Researcher: The target is a DUF5615 domain-containing protein from Alphaproteobacteria: MKFLIDANLPDQLTREFVDAGHECTHVETILPRYSPDTTIARIANETGAVVVSRDSDYAQFSRDGLLTAPLIWVRLGNLRRAALAAAIRSRLPAIINSIEAGERIIVIR

The starting antibody Fv, numbered sequentially along each chain, is: VH: EVQLQQSGAELVRAGSSVKMSCKASGYYFTNYAINWVKQRPGQGLEWIGYINPDKGSTKYNEKFKGKTTLTVDKSSSTAYMQLRSLTSEDSAVYFCARLFSLFASDEGYYWGQGTTLTVSS VL: DISMTQGTSSLSARLGDRVTISCRASQDISNALNWYQQKPDGTVSLLIYYADYLASGVPSRFSGSGSGTDYSLTISTLEQEDIATYFCQQGYLLPYTFGGGTKLEIK

The two are predicted to dock like this:
Amino acid sequence: MKFLIDANLPDQLTREFVDAGHECTHVETILPRYSPDTTIARIANETGAVVVSRDSDYAQFSRDGLLTAPLIWVRLGNLRRAALAAAIRSRLPAIINSIEAGERIIVIR
Amino acid sequence: EVQLQQSGAELVRAGSSVKMSCKASGYYFTNYAINWVKQRPGQGLEWIGYINPDKGSTKYNEKFKGKTTLTVDKSSSTAYMQLRSLTSEDSAVYFCARLFSLFASDEGYYWGQGTTLTVSS
Amino acid sequence: DISMTQGTSSLSARLGDRVTISCRASQDISNALNWYQQKPDGTVSLLIYYADYLASGVPSRFSGSGSGTDYSLTISTLEQEDIATYFCQQGYLLPYTFGGGTKLEIK
């Protein structure tokens, strides 16, 4: 499975997806900084990548049909990077199951 | 509001097949998996499988592979479960449900009312 | 397969009692644990998801706790409408599996 991590999340998060056997790219490695959310959504749709972001705008894009790729919406509080990584790692098997079942928006809280 | 309305009780002979339905309303049918669950007294609850209503792709509990076929009709927002080669062990209440929304706060975690299947010898 | 064990199959308590129902997984399920309520009429609804998150519309007297392999559902003050059977369910790995259920009755 392919994942695309938005700029509002640390690039270290990519390791959690890679260690689980998935492809994962942080948007800052492929796009200019401050690229519009709509550009990121288009790339996700074209590549089939799951968007991983804190931004509620992607949830609205999913409801509007602009984002057809799945969304992992991170609504955890301000965690340190290690705690955030651990929270994602522990939930990842269940997240993958939800995406495979057809869930469009996976909210992590 | 969100409803999963299941078809009525079935009384069928052993060796035959049955197909039961689960009609969804009040939400975007293609956005959530439909899971199926078997309930027998003394055996508890067993997950049969799910279907992705957008793609039609399925996952089955290995115990139910060969016994069960899951399908959808997107135009009527209806999921179906067919059970074949029925035995008395298949007598149970069968639920359709949205089970998978572990991470969503306001999405429907909804069960249908159940369909009672009685298999006669 | 991950087996789920609930500590008792039935439990009797008085109105107003604090009630705790246990659930144990055969391996670490990383809080991927739901609690469901089945009313006597057969109606099933979600109470708790991801171990300790209260589902929308569920009274605050319900709470979940636990981690790893050991989980609990607590009703702080038992009410008449809480007469039901309670199931835990793991969503960590396929096949999803349920506990055997705990039937709660009023003394």

Modeller: All structures and outcomes here come from computation, not laboratory measurement.

Researcher: The first mutant swaps light-chain Y to K at position 50. The tyrosine lies against the target's R91 and hydrogen-bonds to it.

Modeller: It is a much poorer predicted binder, with no reliable placement on the target. Lysine probably fails by removing the ring and setting a positive charge beside arginine.

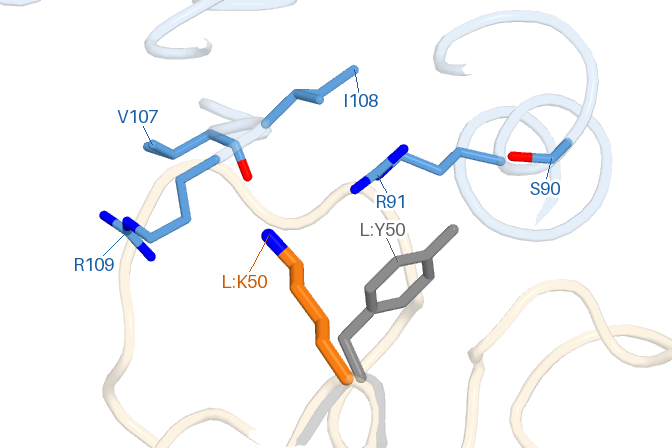
Light-chain Y to K at position 50, overlaid on the earlier pose near R91, with the old side chain gray, the new orange and target residues blue. Only one of the repeated predictions is pictured each time, with dashes for its possible hydrogen bonds; the discussion ignores those that don't recur across predictions.

Researcher: What about heavy-chain A to R at position 33 with light-chain Y to I at position 96? The alanine sits against target A101, and the tyrosine grazes target N97.

Modeller: By the model, binding is far less likely, and the docking is uncertain. Arginine may be too large there, though either swap could be responsible.

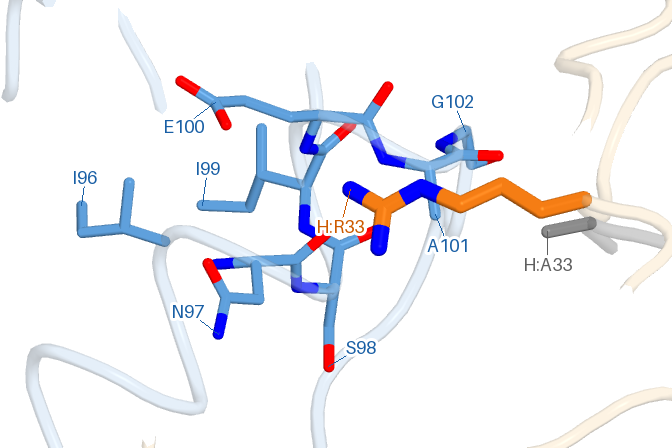
Heavy-chain A to R at position 33, overlaid on the earlier pose near target E100, A101 and G102.

Researcher: And light-chain Y to K at position 96 alone, again replacing the ring that brushes target N97?

Modeller: A far poorer predicted binder, without a dependable pose. So faint a contact doesn't explain that; the ring may support the neighbouring loops.

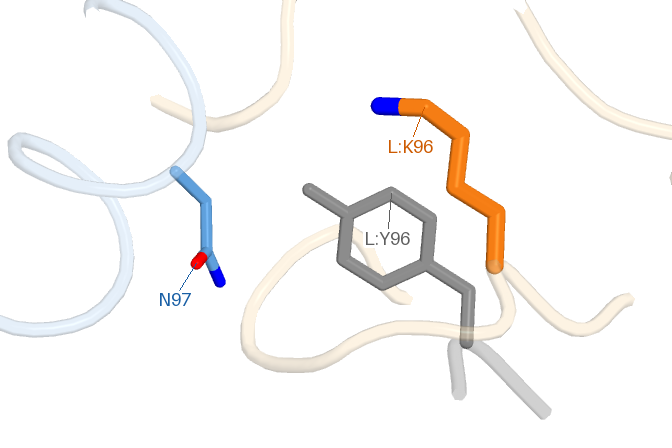
Light-chain Y to K at position 96, beside target N97.

Researcher: Next is heavy-chain N to D at position 52, in CDR-H2, where asparagine rests on target A101.

Modeller: This mutant is much less likely to bind, by the model, which cannot place it convincingly. The shape hardly changes, so I suspect the negative charge near target E100, or the lost hydrogen-bond donor.

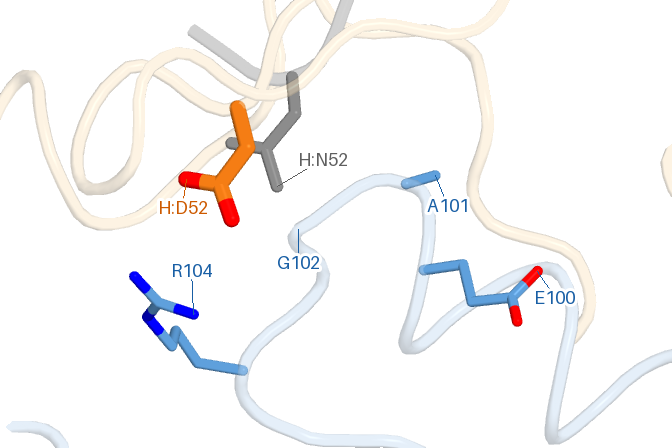
Heavy-chain N to D at position 52, near target E100, A101, G102 and R104.

Researcher: How does heavy-chain A to Q at position 33 fare, replacing the methyl against target A101?

Modeller: It too is a much poorer predicted binder, with no trustworthy pose. Glutamine is neutral, so crowding is the simplest explanation covering both it and arginine.

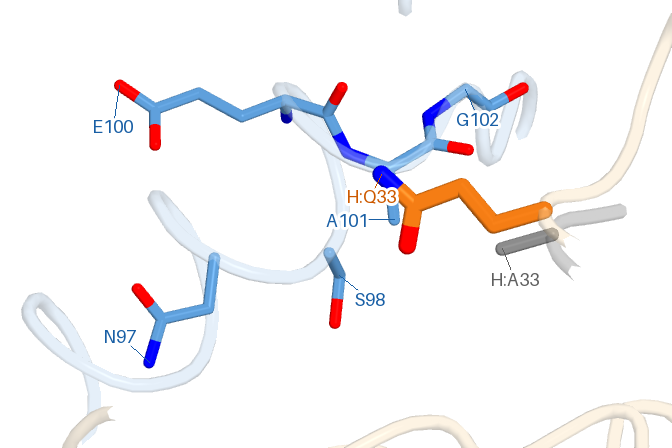
Heavy-chain A to Q at position 33, overlaid on the earlier pose near target A101 and G102.

Researcher: Now heavy-chain Y to H at position 50 and F to M at position 103, plus light-chain L to K at position 94. The tyrosine contacts target A101 and the leucine skims N97. The phenylalanine nestles among target R91, A94, I95 and I106 through I108, bonding backbone to backbone with V107.

Modeller: Binding becomes far less likely in the model, and no clear pose emerges. Losing a ring from that largely hydrophobic patch could be costly, but the swaps can't be separated.

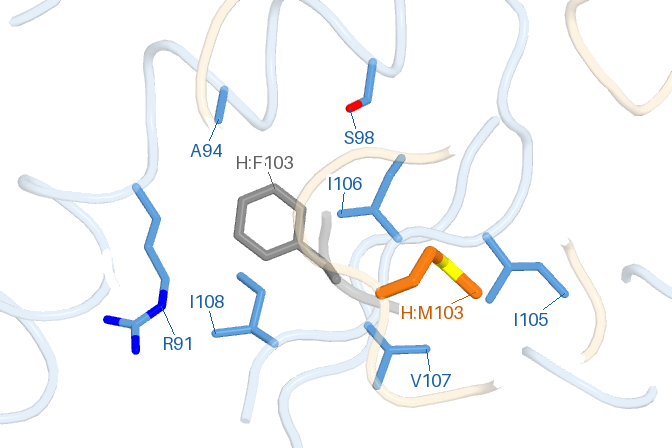
Heavy-chain F to M at position 103, among target R91, A94, I106, V107 and I108.

Researcher: Take heavy-chain A to G at position 33 and A to D at position 104. The former alanine meets target A101; the latter lightly touches V107 and R109.

Modeller: That is a better predicted binder and becomes the best design so far. Heavy-chain D104 lies against target V107 and forms a salt bridge with R109, while G33 skims target A101 through E103. Heavy-chain N31 gains a backbone bond to target R104, although hydrogen bonds to V107, R91 and N97 disappear. Extra room, charge pairing or both may help.

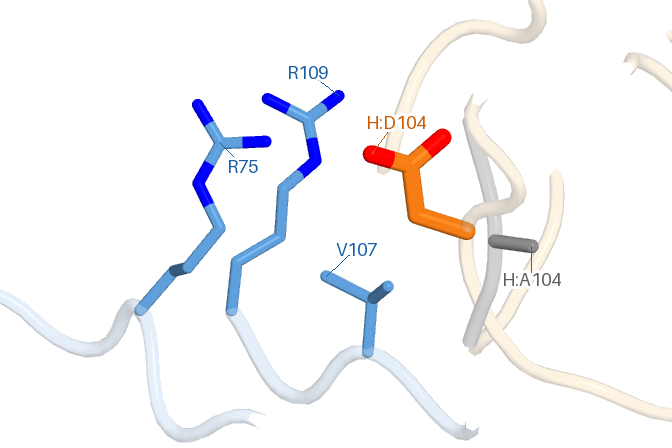
Heavy-chain A to D at position 104, near target V107 and R109.

Researcher: On that design, what about heavy-chain L to F at position 99 and light-chain L to Y at position 94? The first leucine presses on target E103; the second just reaches N97.

Modeller: The pair makes a poorer predicted binder. The tyrosine settles against target N97 and hydrogen-bonds to its backbone, but the phenylalanine only grazes E103. That loss may outweigh the gain.

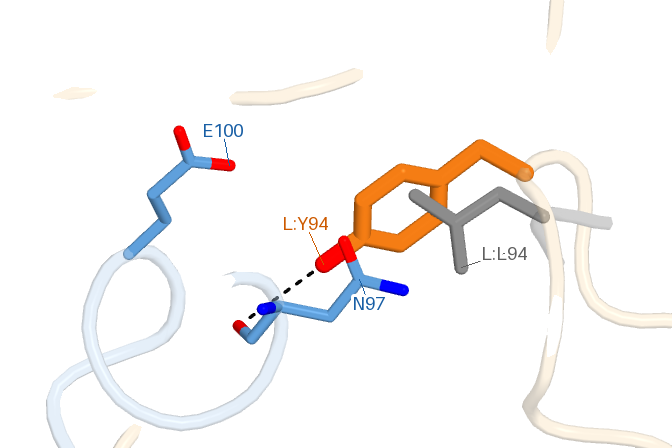
Light-chain L to Y at position 94, near target N97 and E100.

Researcher: Consider heavy-chain S to I at position 57 with light-chain Y to V at position 50. The serine brushes target E100, and the tyrosine leans on R91.

Modeller: By the model it is much less likely to bind, and its placement is unreliable. Valine adds no charge, which hints that the ring itself matters, though the isoleucine could contribute.

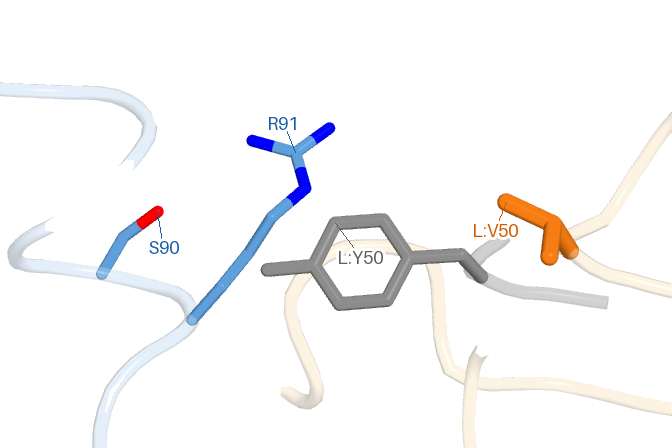
Light-chain Y to V at position 50, near target S90 and R91.

Researcher: Suppose both chains get Y to L at position 50, alongside light-chain L to Y at position 94. The heavy-chain tyrosine covers target E100 and A101, the light-chain tyrosine meets R91, and the leucine skims N97.

Modeller: A much poorer predicted binder results, lacking a credible pose. Leucine may not reproduce those flat contact surfaces, but no swap is isolated.

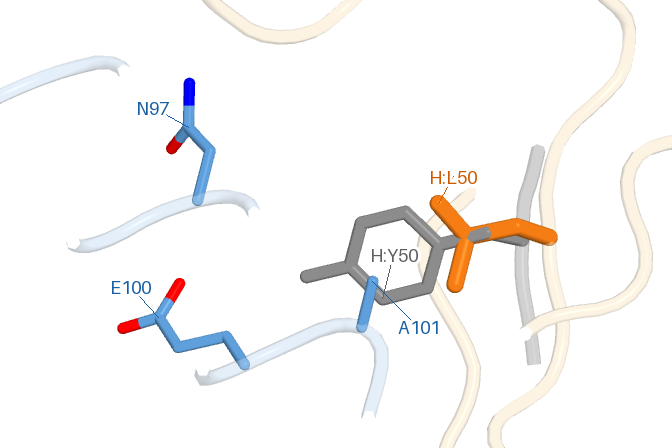
Heavy-chain Y to L at position 50, near target N97, E100 and A101.

Researcher: What of heavy-chain S to D at position 101, in CDR-H3? The serine hydrogen-bonds to target E103.

Modeller: Binding is less likely, by the model. Aspartate finds no stable contact. Heavy-chain L99 leaves target E103, F103 leaves target R91, and D106 loses its salt bridge to target R63. Repulsion from the glutamate may shift the loop.

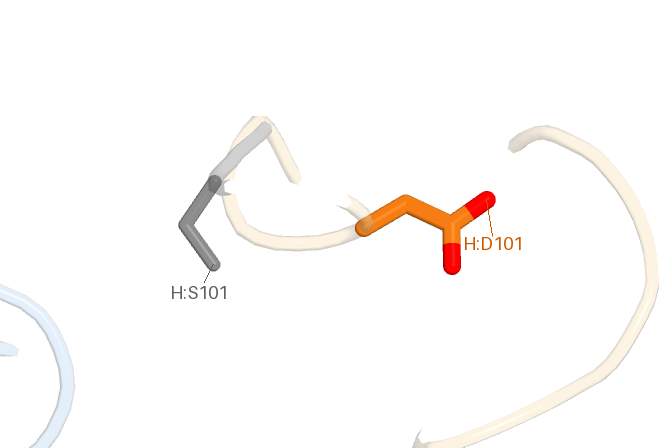
Heavy-chain S to D at position 101, with the old binder overlaid on the new pose and no target residue near enough to draw.

Researcher: Then heavy-chain S to R at position 101, with Y to D at position 28? That serine bonds to target E103, and the tyrosine glances off R63.

Modeller: It is a far poorer predicted binder, with no settled pose. Both charges look complementary, but arginine may not fit, or the tyrosine may matter more than its contact suggests.

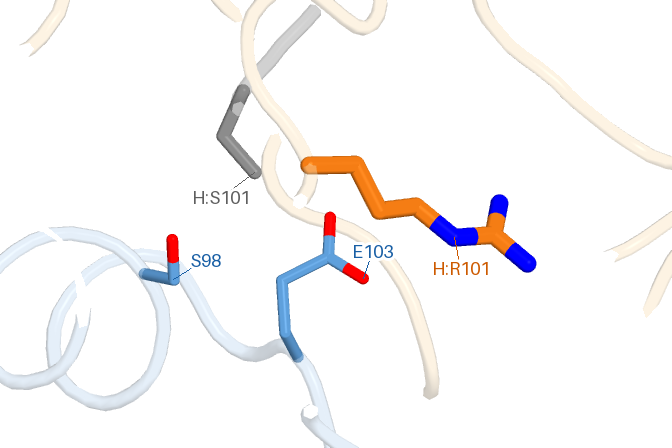
Heavy-chain S to R at position 101, near target S98 and E103.

Researcher: Next, light-chain Y to K at position 49, a framework residue hydrogen-bonded to target R109.

Modeller: This one is less likely to bind, by the model. Lysine ends up near the positive R109, and heavy-chain D104 loses its salt bridge there and approaches the negative target E103. Like-charge repulsion is the probable cause.

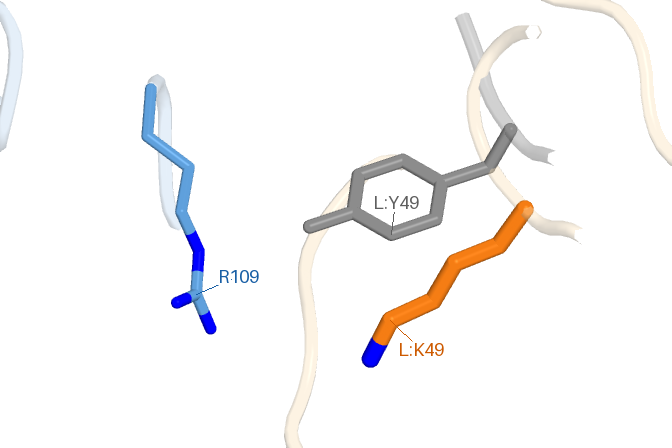
Light-chain Y to K at position 49, beside target R109.

Researcher: And heavy-chain Y to H at position 32, in CDR-H1? The tyrosine only skirts target A101, G102 and E103.

Modeller: Histidine gives a better predicted binder, now the best design so far. It rests on target E103, hydrogen-bonds to it, and makes a backbone bond with G102. The smaller polar ring probably lets the loops close together.

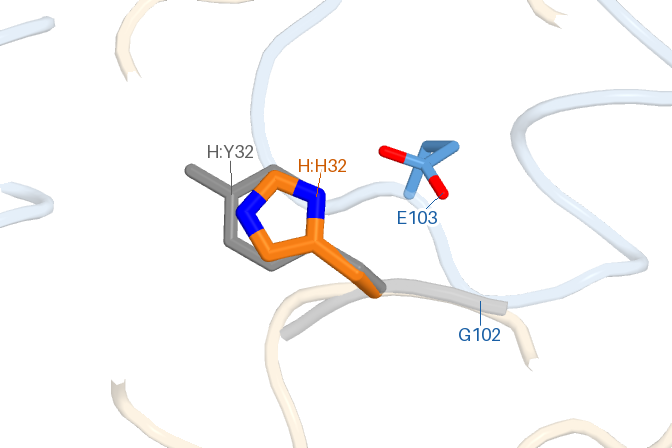
Heavy-chain Y to H at position 32, beside target G102 and E103.

Researcher: Now heavy-chain N to W at position 31, S to G at position 101 and L to G at position 102. The asparagine lies against target R104, with a backbone bond. The serine has no persistent contact in this design, and the leucine brushes target A94.

Modeller: By the model, this mutant is more likely to bind, and all its swaps carry forward. Tryptophan keeps the backbone bond and spreads across target S62, R63, R104 and I105. The glycines contribute little contact, but heavy-chain F100 gains target S98 and I106. Heavy-chain F103 loses target I106, and D54 its salt bridge to target R104. The broad ring, a more flexible CDR-H3, or both could explain the gain.

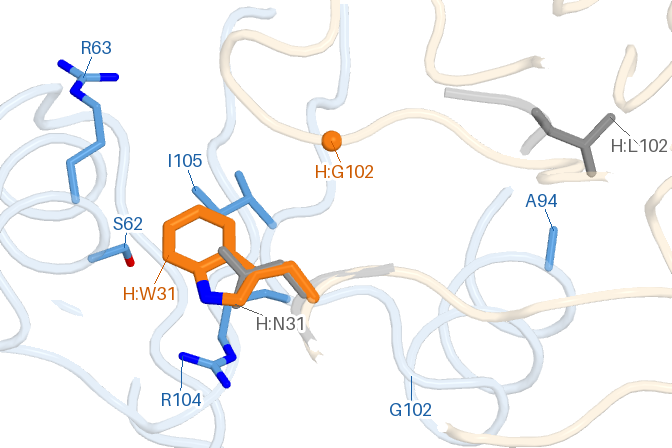
Heavy-chain N to W at position 31 and L to G at position 102, with target S62, R63, A94, R104 and I105.

Researcher: How about heavy-chain Y to F at position 50 and N to D at position 52? The tyrosine covers target E100 and A101. The asparagine touches A101 and G102 and hydrogen-bonds to E100's backbone.

Modeller: Together they give a poorer predicted binder. Both keep their packing, but the bond to E100 goes, as does heavy-chain H32's bond to target G102, although heavy-chain D54 regains its salt bridge. Aspartate's inability to donate that hydrogen bond plausibly matters, consistent with its earlier result.

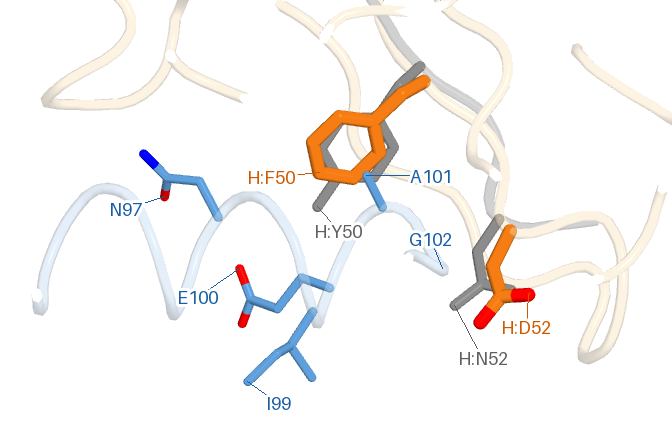
Heavy-chain N to D at position 52 and Y to F at position 50, near target E100, A101 and G102.

Researcher: What about heavy-chain I to V at position 51 and N to K at position 52, with light-chain Y to I at position 50? The isoleucine grazes target A101, the asparagine bonds to E100's backbone, and the tyrosine packs and bonds with R91.

Modeller: The model makes binding far less likely. Lysine lies along target E100 through G102 without the hydrogen bond, and the other new residues make no lasting contact. Heavy-chain positions 31 through 33 lose their backbone bonds. Lysine may displace that loop while R91 loses its partner, but the blame can't be divided.

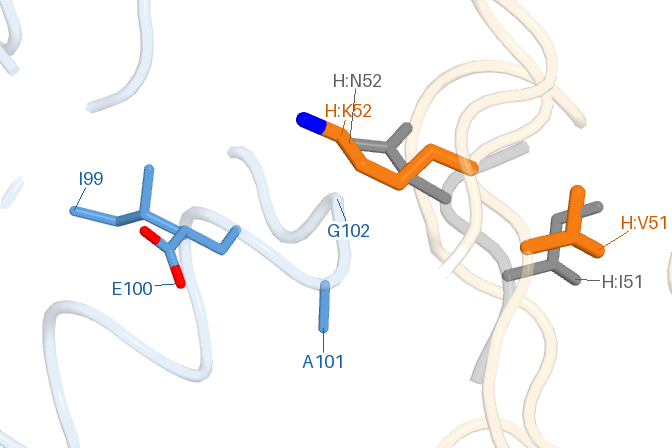
Heavy-chain N to K at position 52 and I to V at position 51, near target E100, A101 and G102.

Researcher: Which design comes out best overall?

Modeller: The one with heavy-chain W31, H32, G33, G101, G102 and D104. It is a far better predicted binder than the start, with a confidently modelled interface: VH: EVQLQQSGAELVRAGSSVKMSCKASGYYFTWHGINWVKQRPGQGLEWIGYINPDKGSTKYNEKFKGKTTLTVDKSSSTAYMQLRSLTSEDSAVYFCARLFGGFDSDEGYYWGQGTTLTVSS VL: DISMTQGTSSLSARLGDRVTISCRASQDISNALNWYQQKPDGTVSLLIYYADYLASGVPSRFSGSGSGTDYSLTISTLEQEDIATYFCQQGYLLPYTFGGGTKLEIK

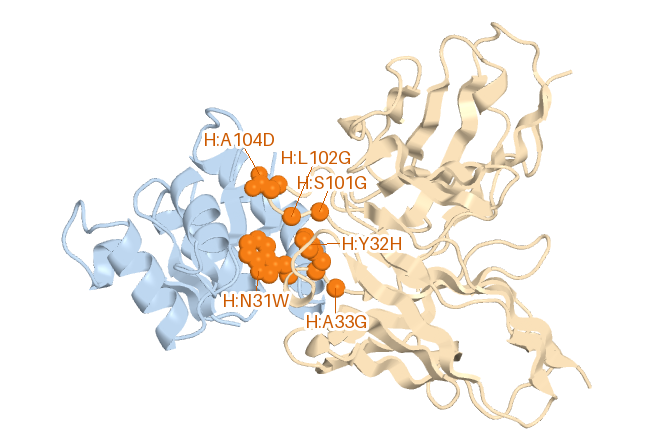
The final complex, with the target pale blue, the binder pale orange and changed side chains as orange spheres.

Researcher: So what does this target want?

Modeller: The predictions favor a close, hydrogen-bonded fit along target E100 through R104. On the heavy chain, that means a broad ring at 31, histidine at 32, minimal bulk at 33 and a neutral amide at 52, supported by Y50 and F100. Glycines at 101 and 102 and aspartate at 104 accompany gains, though none is tested alone.

On the light chain, they favor keeping tyrosines at 49 and 53 for target R109, at 50 for R91, and at 92 for P93 and N97, along with Y96. They argue against lysine beside those arginines, aliphatic replacements for light-chain Y50, long side chains at heavy-chain 33, and charges at heavy-chain 52 or 101.